Designing an antibody Fv against a Paenibacillus helix-turn-helix protein

The target is a helix-turn-helix domain-containing protein from Paenibacillus: MDFNEYTLHCKLDNILKEHGISVLKLSKEIGHRRTTIMELMHNTTMEKKKISAALIMKLCLYFDLSHNDLFEVRRKV

The starting Fv, numbered sequentially along each chain, is: VH: QVQLQQSGAELVKPGASVKLSCKASGYISSTSYVHWVKQRPGQGLEWIGEIITRMGVVNYNQIFEGKATLTVDKSSTTAYLQLSSLTSEDSAVYYCARVPISSPDKRYWGQGTSVTVSS VL: DIVMTQSPSSLTVTAGEKVTMTCKSSQSLYDSHVERNRLTWYQQIPGQPPKLLIYWGSERASGVPDRFTGSGSGTDFTLTISSVQAEDLAVYYCQNTVNLQYTFGVGTKLELK

Structure prediction before any mutation:
């Protein structure tokens, strides 16, 4: 298995669109920087990104989700 | 189904404080917003603020900062609106509305609590 | 602060007529990150709490008759009732949900002749 053929995808973009929750509102209510939230929405630099366990916990509690609802492994195109 | 029961009517004196309650019954396992709305007799709706259950973060309408305090109990089934330094301008009906985070198309409303401030 | 301007302040119509009312905001209500207009319409029958009609500018809430249509985007929004019924007598409020300051318009009162 070559791990470089895979990437971690964050589903936050679709979650925000489905719920209609603004980036500003989410940022304030979980206490996390808007730029980090936007990077997750756009899956920017995911191969090198360090995602804190605290941020994952906050997103899951906020949306009443498991980590499987928030992330999935995808094969690179 | 979620049902909201608001506390009874209040007759209070100027300068006092009052704490209104909004209790949810039924199944409420998810995070939700509780909004408070003021309506003076014969007048329009005025948004006071919102509190997200479980996190307890509050967003106030700026004109109600210092006047209104939003809280929730530990179980997140009862939300509170405290009004301080009451004046006749605080005489109104106060509505609560609960909005589940998972269902942004739903609003569960209380029937309103009348507050009358008289000297 | 976003100012919400509703017009007209009142309408008197005959049952079965088409009604149009407007809501204008001082700033755009479009959120490009979630691709939604953050505009909500409420109906309030006298003596009752408000009832959600339209969310995100054009989405009809569950149980709202299809004679109610929300349209517009950005700063200019319209609520249309295609054929007014007696039970539609109410005050209609628009509300913005941008920037954590959720201001209401002053309302449009709908009356029948």
């Amino acid at each position: 298995m070559d791990f470089n053929e895979y990437t971690l995808h964050c589903k936050l973009d679709n979650i925000l669109k489905e719920h209609g929750i603004s980036v500003l509102k989410l940022s304030k209510e979980i206490g996390h920087r808007r730029t980090t939230i936007m990077e997750l929405m756009h899956n920017t630099t995911m191969e090198k990104k360090k995602i804190s366990a605290a941020l994952i916990m906050k997103l899951c509690l906020y949306f009443d989700l498991s980590h499987n609802d928030l992330f999935e492994v995808r094969r690179k195109v | 189904q979620v049902q909201l029961q608001q506390s009874g009517a209040e007759l209070v004196k100027p300068g006092a404080s009052v704490k209104l309650s909004c209790k949810a019954s039924g199944y409420i396992s998810s995070t939700s917003y509780v909004h408070w709305v003021k309506q003076r007799p014969g007048q329009g709706l005025e948004w006071i603020g919102e509190i997200i259950t479980r996190m307890g973060v509050v967003n106030y309408n700026q004109i109600f900062e210092g006047k209104a305090t939003l809280t929730v109990d530990k179980s997140s089934t009862t939300a509170y609106l405290q009004l301080s330094s009451l004046t006749s301008e605080d005489s109104a009906v106060y509505y609560c509305a609960r909005v589940p985070i998972s269902s942004p198309d739903k609003r569960y409303w209380g029937q309103g609590t009348s507050v009358t401030v008289s000297s | 602060d976003i100012v919400m301007t509703q017009s007209p302040s009142s309408l008197t119509v005959t049952a079965g007529e088409k009604v149009t009312m407007t809501c204008k905001s001082s700033q755009s209500l479009y959120d490009s990150h979630v691709e939604r207009n953050r505009l909500t319409w409420y109906q309030q029958i006298p003596g009752q709490p408000p009832k959600l009609l339209i969310y995100w500018g054009s989405e009809r809430a569950s149980g709202v008759p299809d004679r109610f249509t929300g349209s517009g985007s950005g700063t200019d929004f319209t609520l249309t009732i295609s054929s007014v019924q007696a039970e539609d007598l109410a005050v209609y409020y628009c509300q913005n949900t941008v920037n954590l300051q959720y201001t209401f318009g002053v309302g449009t009162k709908l009356e029948l002749k």

All structures and outcomes here are computed predictions rather than measurements, and real binding may differ.

1. The first mutant combines VH Thr31→Ser and VL Val34→Ile. The threonine hydrogen-bonds to the backbone of target Leu61, and the valine rests against target Leu16 and Lys17. Predicted binding is improved, and this becomes the baseline. VH Ser31 bonds to the backbone of target Tyr62, while VH Arg54 takes over the bond to target Leu61 and forms a salt bridge with target Asp64. The larger VL Ile34 also reaches target Gly20. Either swap could account for the gain.

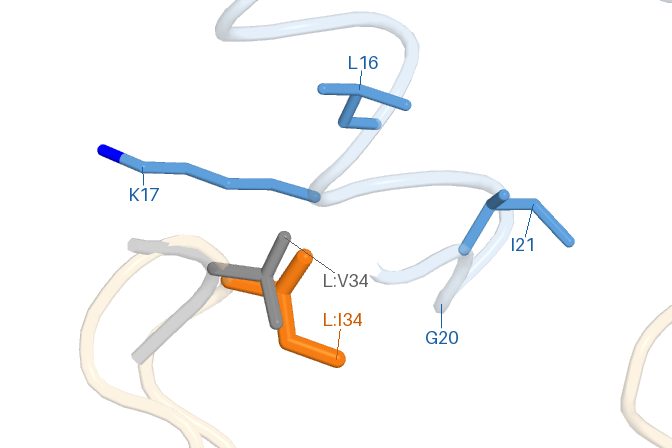
VL Val34→Ile beside target Leu16, Lys17, Gly20 and Ile21, with the old side chain gray, the new one orange and target residues blue. Here and below, any dashes link polar atoms that lie close in one sampled model; the text goes by what most predictions agree on, which may be fewer bonds.

2. VH Met55→Leu replaces a side chain lying against target Tyr62. The swap is predicted to weaken binding and is dropped. Leucine meets the same ring, while the distant VL Trp56 loses target His19. The local contacts do not explain the loss.

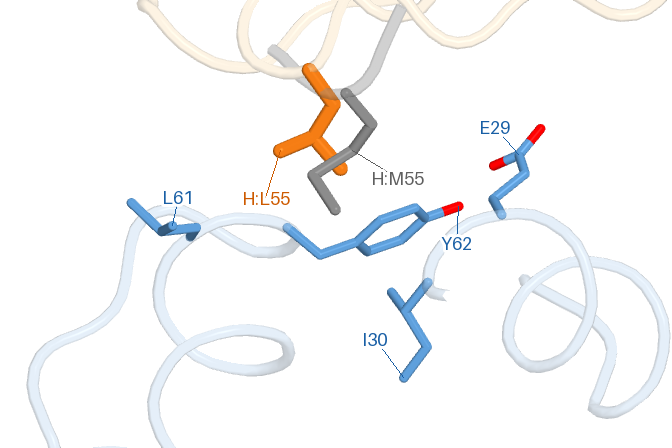
VH Met55→Leu near target Glu29, Ile30, Leu61 and Tyr62.

3. Next come VH Ile101→Leu, VL Asp31→Thr and VL Tyr102→Asp. The isoleucine contacts target Tyr62 and Phe63, the aspartate grazes target Ser22, and the tyrosine hydrogen-bonds to target Lys25. The predicted loss is large, so the baseline stands. VH Leu101 stays engaged and VL Thr31 stays peripheral, but VL Asp102 makes no lasting contact. Despite its complementary charge, aspartate may be too short to reach the lysine.

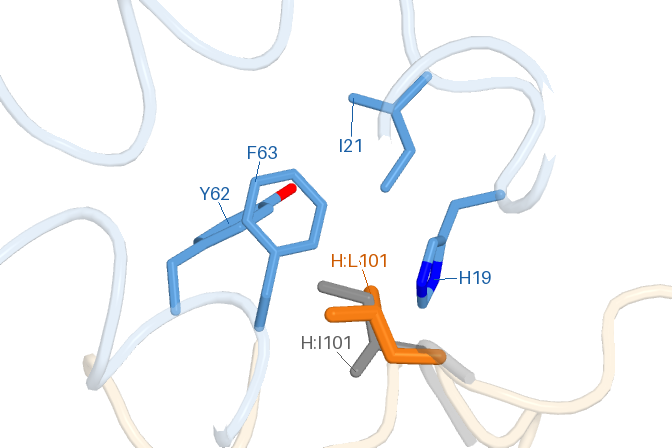
VH Ile101→Leu among target His19, Ile21, Tyr62 and Phe63.

4. This mutant carries VH Arg54→His, VH Val57→Lys and VL Asp31→His. The arginine bonds to target Asp64 and the Leu61 backbone, the valine touches target Glu29, and the aspartate skims target Ser22. The calculation strongly disfavors the set, which is discarded. No reliable binding arrangement emerges. Losing the salt bridge is a plausible cause, as is placing a lysine near target Lys28.

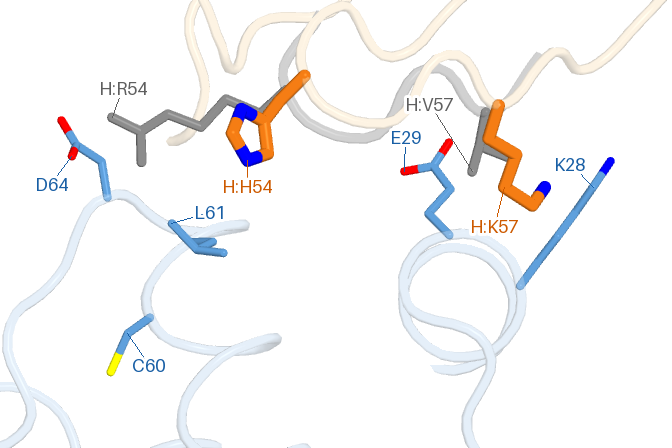
VH Arg54→His and VH Val57→Lys, overlaid on the baseline pose, with target Lys28, Glu29, Leu61 and Asp64.

5. VH Ser30→Tyr is paired with VL Trp56→Ala. The serine only brushes target Asp64, whereas the tryptophan covers target His19 and Gly20. Predicted binding is greatly reduced, and neither swap is kept. VH Tyr30 remains marginal, and VL Ala56 falls out of contact. The missing ring is the likelier cause, since a flat aromatic face suits the exposed backbone around a glycine.

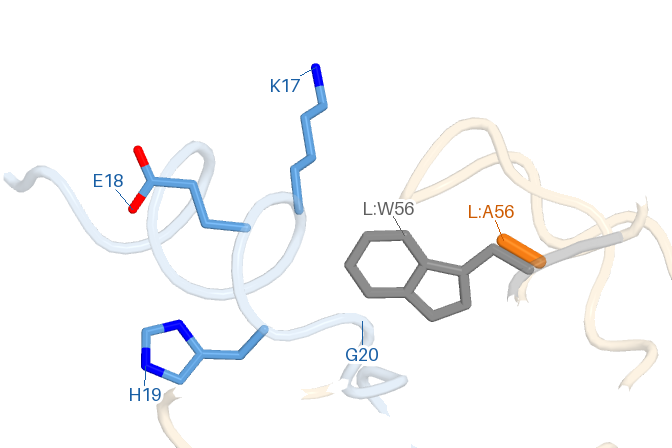
VL Trp56→Ala opposite target Lys17, Glu18, His19 and Gly20.

6. The lone swap VH Tyr33→Gly changes a residue that lies along target Lys25 and hydrogen-bonds to target Tyr62. The mutant is a far poorer predicted binder and is set aside. The model cannot place the Fv on the target with confidence. Glycine removes both ring and hydroxyl and may loosen the loop, which suggests that this tyrosine is an anchor.

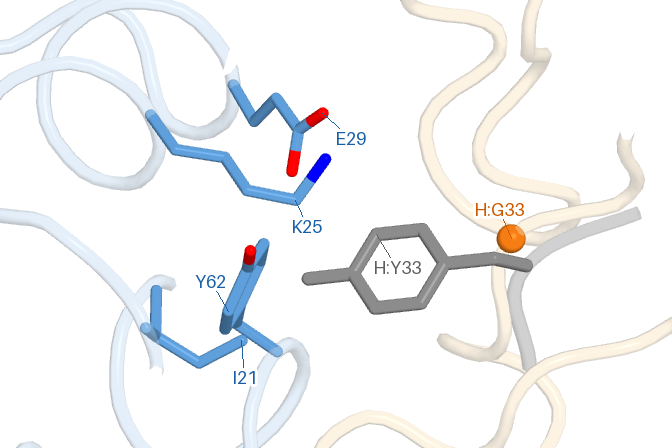
VH Tyr33→Gly, overlaid on the baseline pose, with target Ile21, Lys25, Glu29 and Tyr62.

7. VL Ile34→Thr comes with VL Arg38→Met. The isoleucine touches target Leu16, Lys17 and Gly20, and the arginine meets target Ser22 and bonds to the Gly20 backbone. Predicted binding is essentially unchanged, and the baseline stays. VL Thr34 sits against target Gly20 and Ile21, and VL Met38 against that same glycine. A new bond from VL Arg36 to the backbone of target Lys17 may offset the lost contacts.

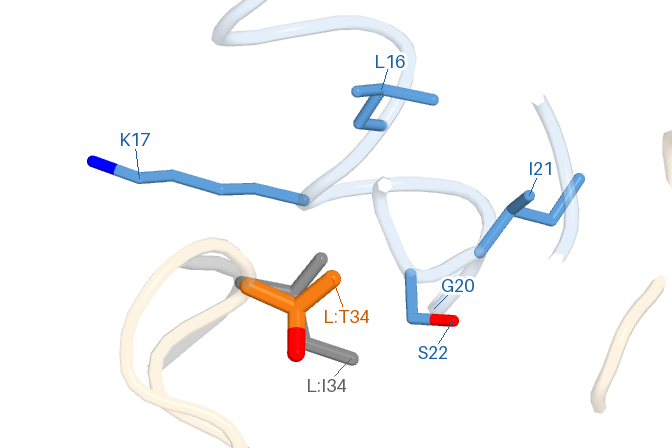
VL Ile34→Thr with target Leu16, Lys17, Gly20, Ile21 and Ser22.

8. Here the swaps are VH Val57→Ala and VH Asn59→Phe. The valine leans on target Glu29, and the asparagine hydrogen-bonds to target Lys28 and Glu29. The result is a predicted loss, and both are dropped. VH Ala57 hardly reaches the glutamate, while VH Phe59 touches both target residues without hydrogen bonding. This charged patch probably prefers polar partners, though the two effects cannot be separated.

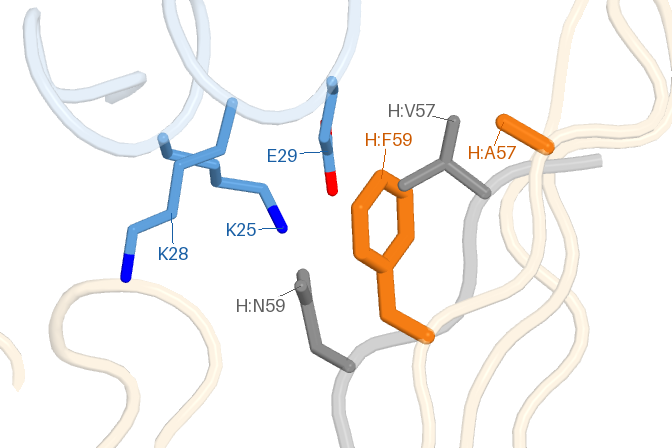
VH Asn59→Phe and VH Val57→Ala facing target Lys25, Lys28 and Glu29.

9. VL Arg38→Leu alone replaces the arginine that contacts target Ser22 and the Gly20 backbone. The calculation favors it, making it the new baseline. The leucine itself scarcely meets target Gly20, but VL Ile34 gains target Ile21, VL Leu100 gains target Lys28, and VL Arg36 bonds to the backbone of target Lys17. The benefit seems indirect: a smaller residue may let its neighbors settle. Methionine in mutant 7 came with the same VL Arg36 bond, but the accompanying swap may have masked any benefit.

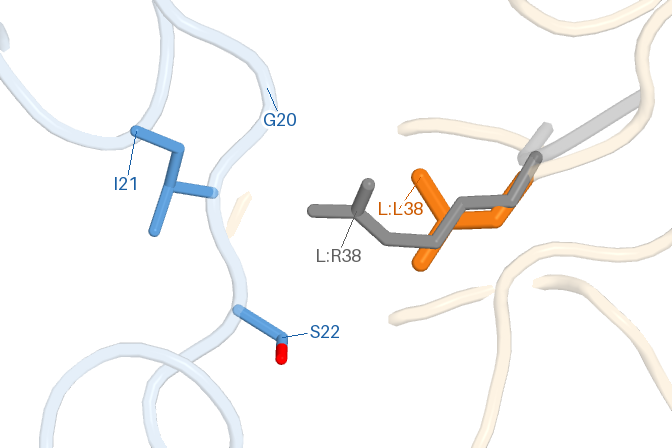
VL Arg38→Leu near target Gly20, Ile21 and Ser22.

10. This mutant joins VH Ser102→Ile, VL Asp31→Thr and VL Tyr102→Asn. The serine and aspartate lightly touch target His19 and Ser22, respectively, and the tyrosine bonds to target Lys25. Predicted binding is reduced, so none is retained. VH Ile102 gains contact with target His19 and Phe63, but VL Asn102 has no stable partner. As in mutant 3, shortening the tyrosine costs the lysine bond, which may outweigh the added packing.

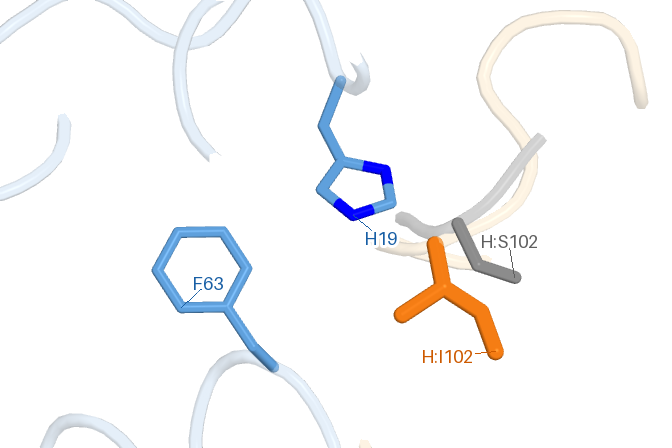
VH Ser102→Ile beside target His19 and Phe63.

11. VH Ile52→His alters a residue resting on target Glu29 and Tyr62. It is predicted to strengthen binding and enters the baseline. Histidine keeps contact with target Tyr62 and hydrogen-bonds to its backbone. VH Tyr33 now lies against both target residues, and VH Glu50 is no longer close to the like-charged target Glu29. A polar ring probably suits this partly aromatic, partly charged site.

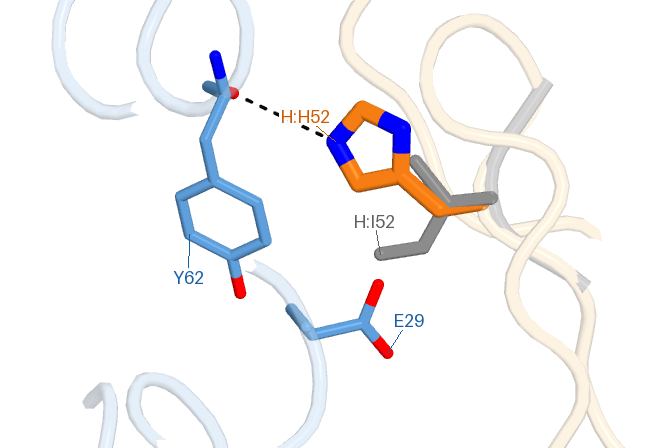
VH Ile52→His with target Glu29 and Tyr62.

12. VH Ile101→Asn changes a side chain touching target His19, Tyr62 and Phe63. Predicted binding is about level, and isoleucine stays. VH Asn101 bonds through its backbone to target His19, touches target Tyr62 and bonds to that tyrosine's backbone, while VH His52 loses its own bond there. The gains and losses appear to cancel.

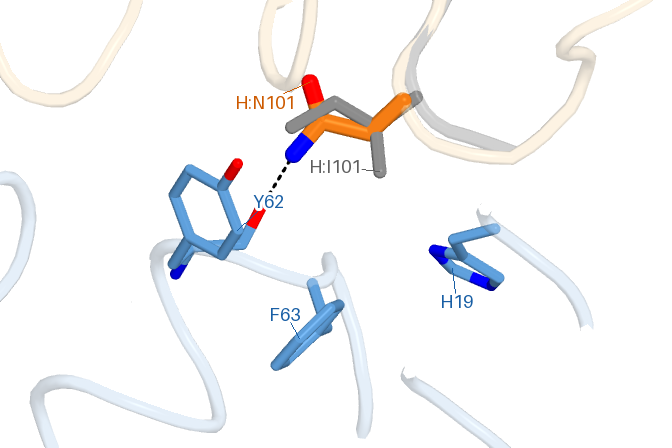
VH Ile101→Asn among target His19, Tyr62 and Phe63.

13. VH Met55→Ile is tried with VH Ser102→Phe. The methionine contacts target Leu61 and Tyr62, and the serine grazes target His19. This is a poorer predicted binder, so the baseline holds. VH Ile55 keeps both partners, and VH Phe102 spreads over target His19, Phe63 and Leu65. VH Glu50 again approaches target Glu29, which may cost something, but the contacts otherwise leave the loss unexplained.

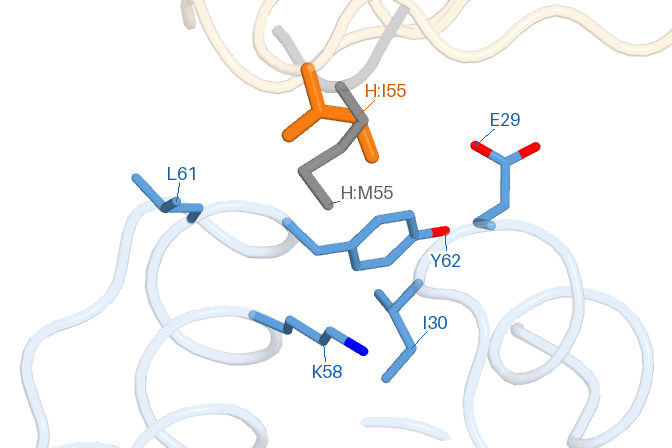
VH Met55→Ile near target Glu29, Ile30, Lys58, Leu61 and Tyr62.

14. VH Ser31→Asp accompanies VL Leu100→Tyr. The serine touches target Asp64 and bonds to the Tyr62 backbone, and the leucine lies across target Leu24, Lys25 and Lys28. Predicted binding is sharply reduced, and both swaps are discarded. VL Tyr100 adds hydrogen bonds but gives up target Leu24. VH Asp31 sits beside target Asp64, and neither it nor VH His52 bonds to the target Tyr62 backbone. Repulsion between the aspartates is a likely contributor.

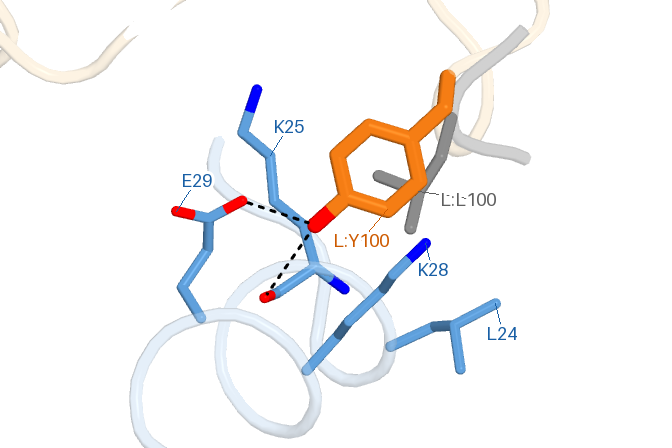
VL Leu100→Tyr against target Leu24, Lys25, Lys28 and Glu29.

15. Now VH Tyr33→Lys is combined with VL Trp56→Phe. The tyrosine touches target Lys25 and hydrogen-bonds to target Glu29 and Tyr62, and the tryptophan covers target His19 and Gly20. The pair is disfavored by the calculation and dropped. VH Lys33 forms a salt bridge with target Glu29 but lies near the positive target Lys25, and VL Phe56 retains only the glycine. The new ion pair probably cannot repay the repulsion and lost aromatic surface.

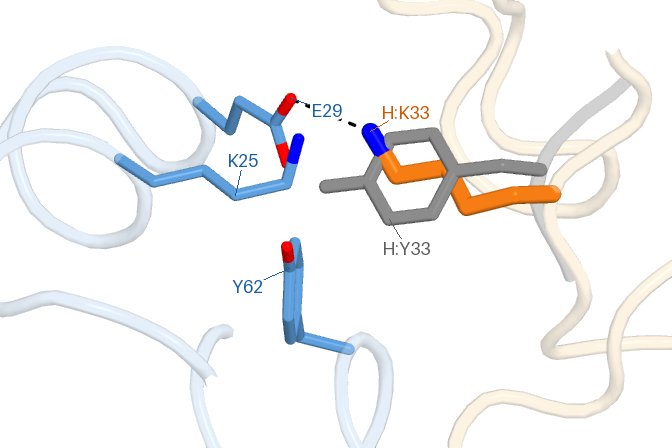
VH Tyr33→Lys with target Lys25, Glu29 and Tyr62.

16. This mutant combines VH Ser30→Ala, VH Met55→Leu and VH Val57→Ser. The serine has no lasting contact, the methionine meets target Leu61 and Tyr62, and the valine touches target Glu29. The outcome is a predicted gain, and all three are kept. VH Ala30 stays out of contact and VH Leu55 keeps only target Tyr62, while VH Ser57 and VH Asn59 both gain hydrogen bonds to target Glu29. Since the leucine swap alone is disfavored in mutant 2, these bonds are a plausible explanation, but the background differs and no mutant isolates them.

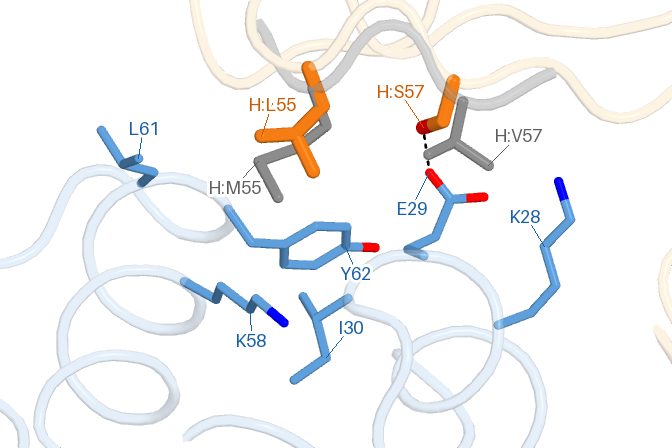
VH Met55→Leu and VH Val57→Ser near target Lys28, Glu29, Leu61 and Tyr62.

Mutant 16 is the best design overall, a far better predicted binder than the start, with a confidently modelled interface. It carries VH Ala30, Ser31, His52, Leu55 and Ser57, together with VL Ile34 and Leu38.

Its sequence is: VH: QVQLQQSGAELVKPGASVKLSCKASGYISASSYVHWVKQRPGQGLEWIGEIHTRLGSVNYNQIFEGKATLTVDKSSTTAYLQLSSLTSEDSAVYYCARVPISSPDKRYWGQGTSVTVSS VL: DIVMTQSPSSLTVTAGEKVTMTCKSSQSLYDSHIERNLLTWYQQIPGQPPKLLIYWGSERASGVPDRFTGSGSGTDFTLTISSVQAEDLAVYYCQNTVNLQYTFGVGTKLELK

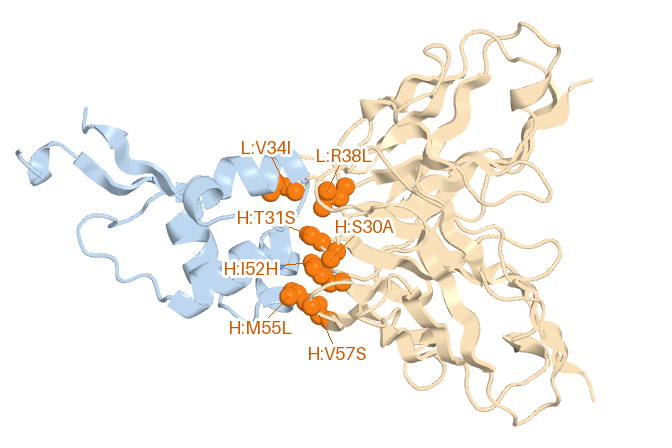
The final complex, with the target pale blue, the binder pale orange and side chains that differ from the start as orange spheres.

At target Lys25, Lys28 and Glu29, the predictions favor mostly neutral hydrogen-bonding partners: tyrosines at VH 33 and VL 102, and small polar residues at VH 57 and 59. VH Glu50 adds a salt bridge to target Lys25, and VL Leu100 lies against both lysines. Around target Leu61, Tyr62 and Asp64, they favor a small neutral residue at VH 31, a polar ring at VH 52 and arginine at VH 54, with either isoleucine or asparagine at VH 101.

Along target Leu16 to Ser22, the favored surface has a broad aromatic at VL 56 and aliphatic residues at VL 34 and 38, with VL Glu35 and Arg36 holding target Lys17.

The calculation disfavors mutants that shrink the aromatics at VH 33, VL 56 or VL 102, or that put a like charge beside target Asp64 or Lys25. Mutants with extra hydrophobic bulk at VH 102 also lose despite their added contacts. Most of these warnings come from combined swaps, and only the one for VH Tyr33 is supported by a swap made alone.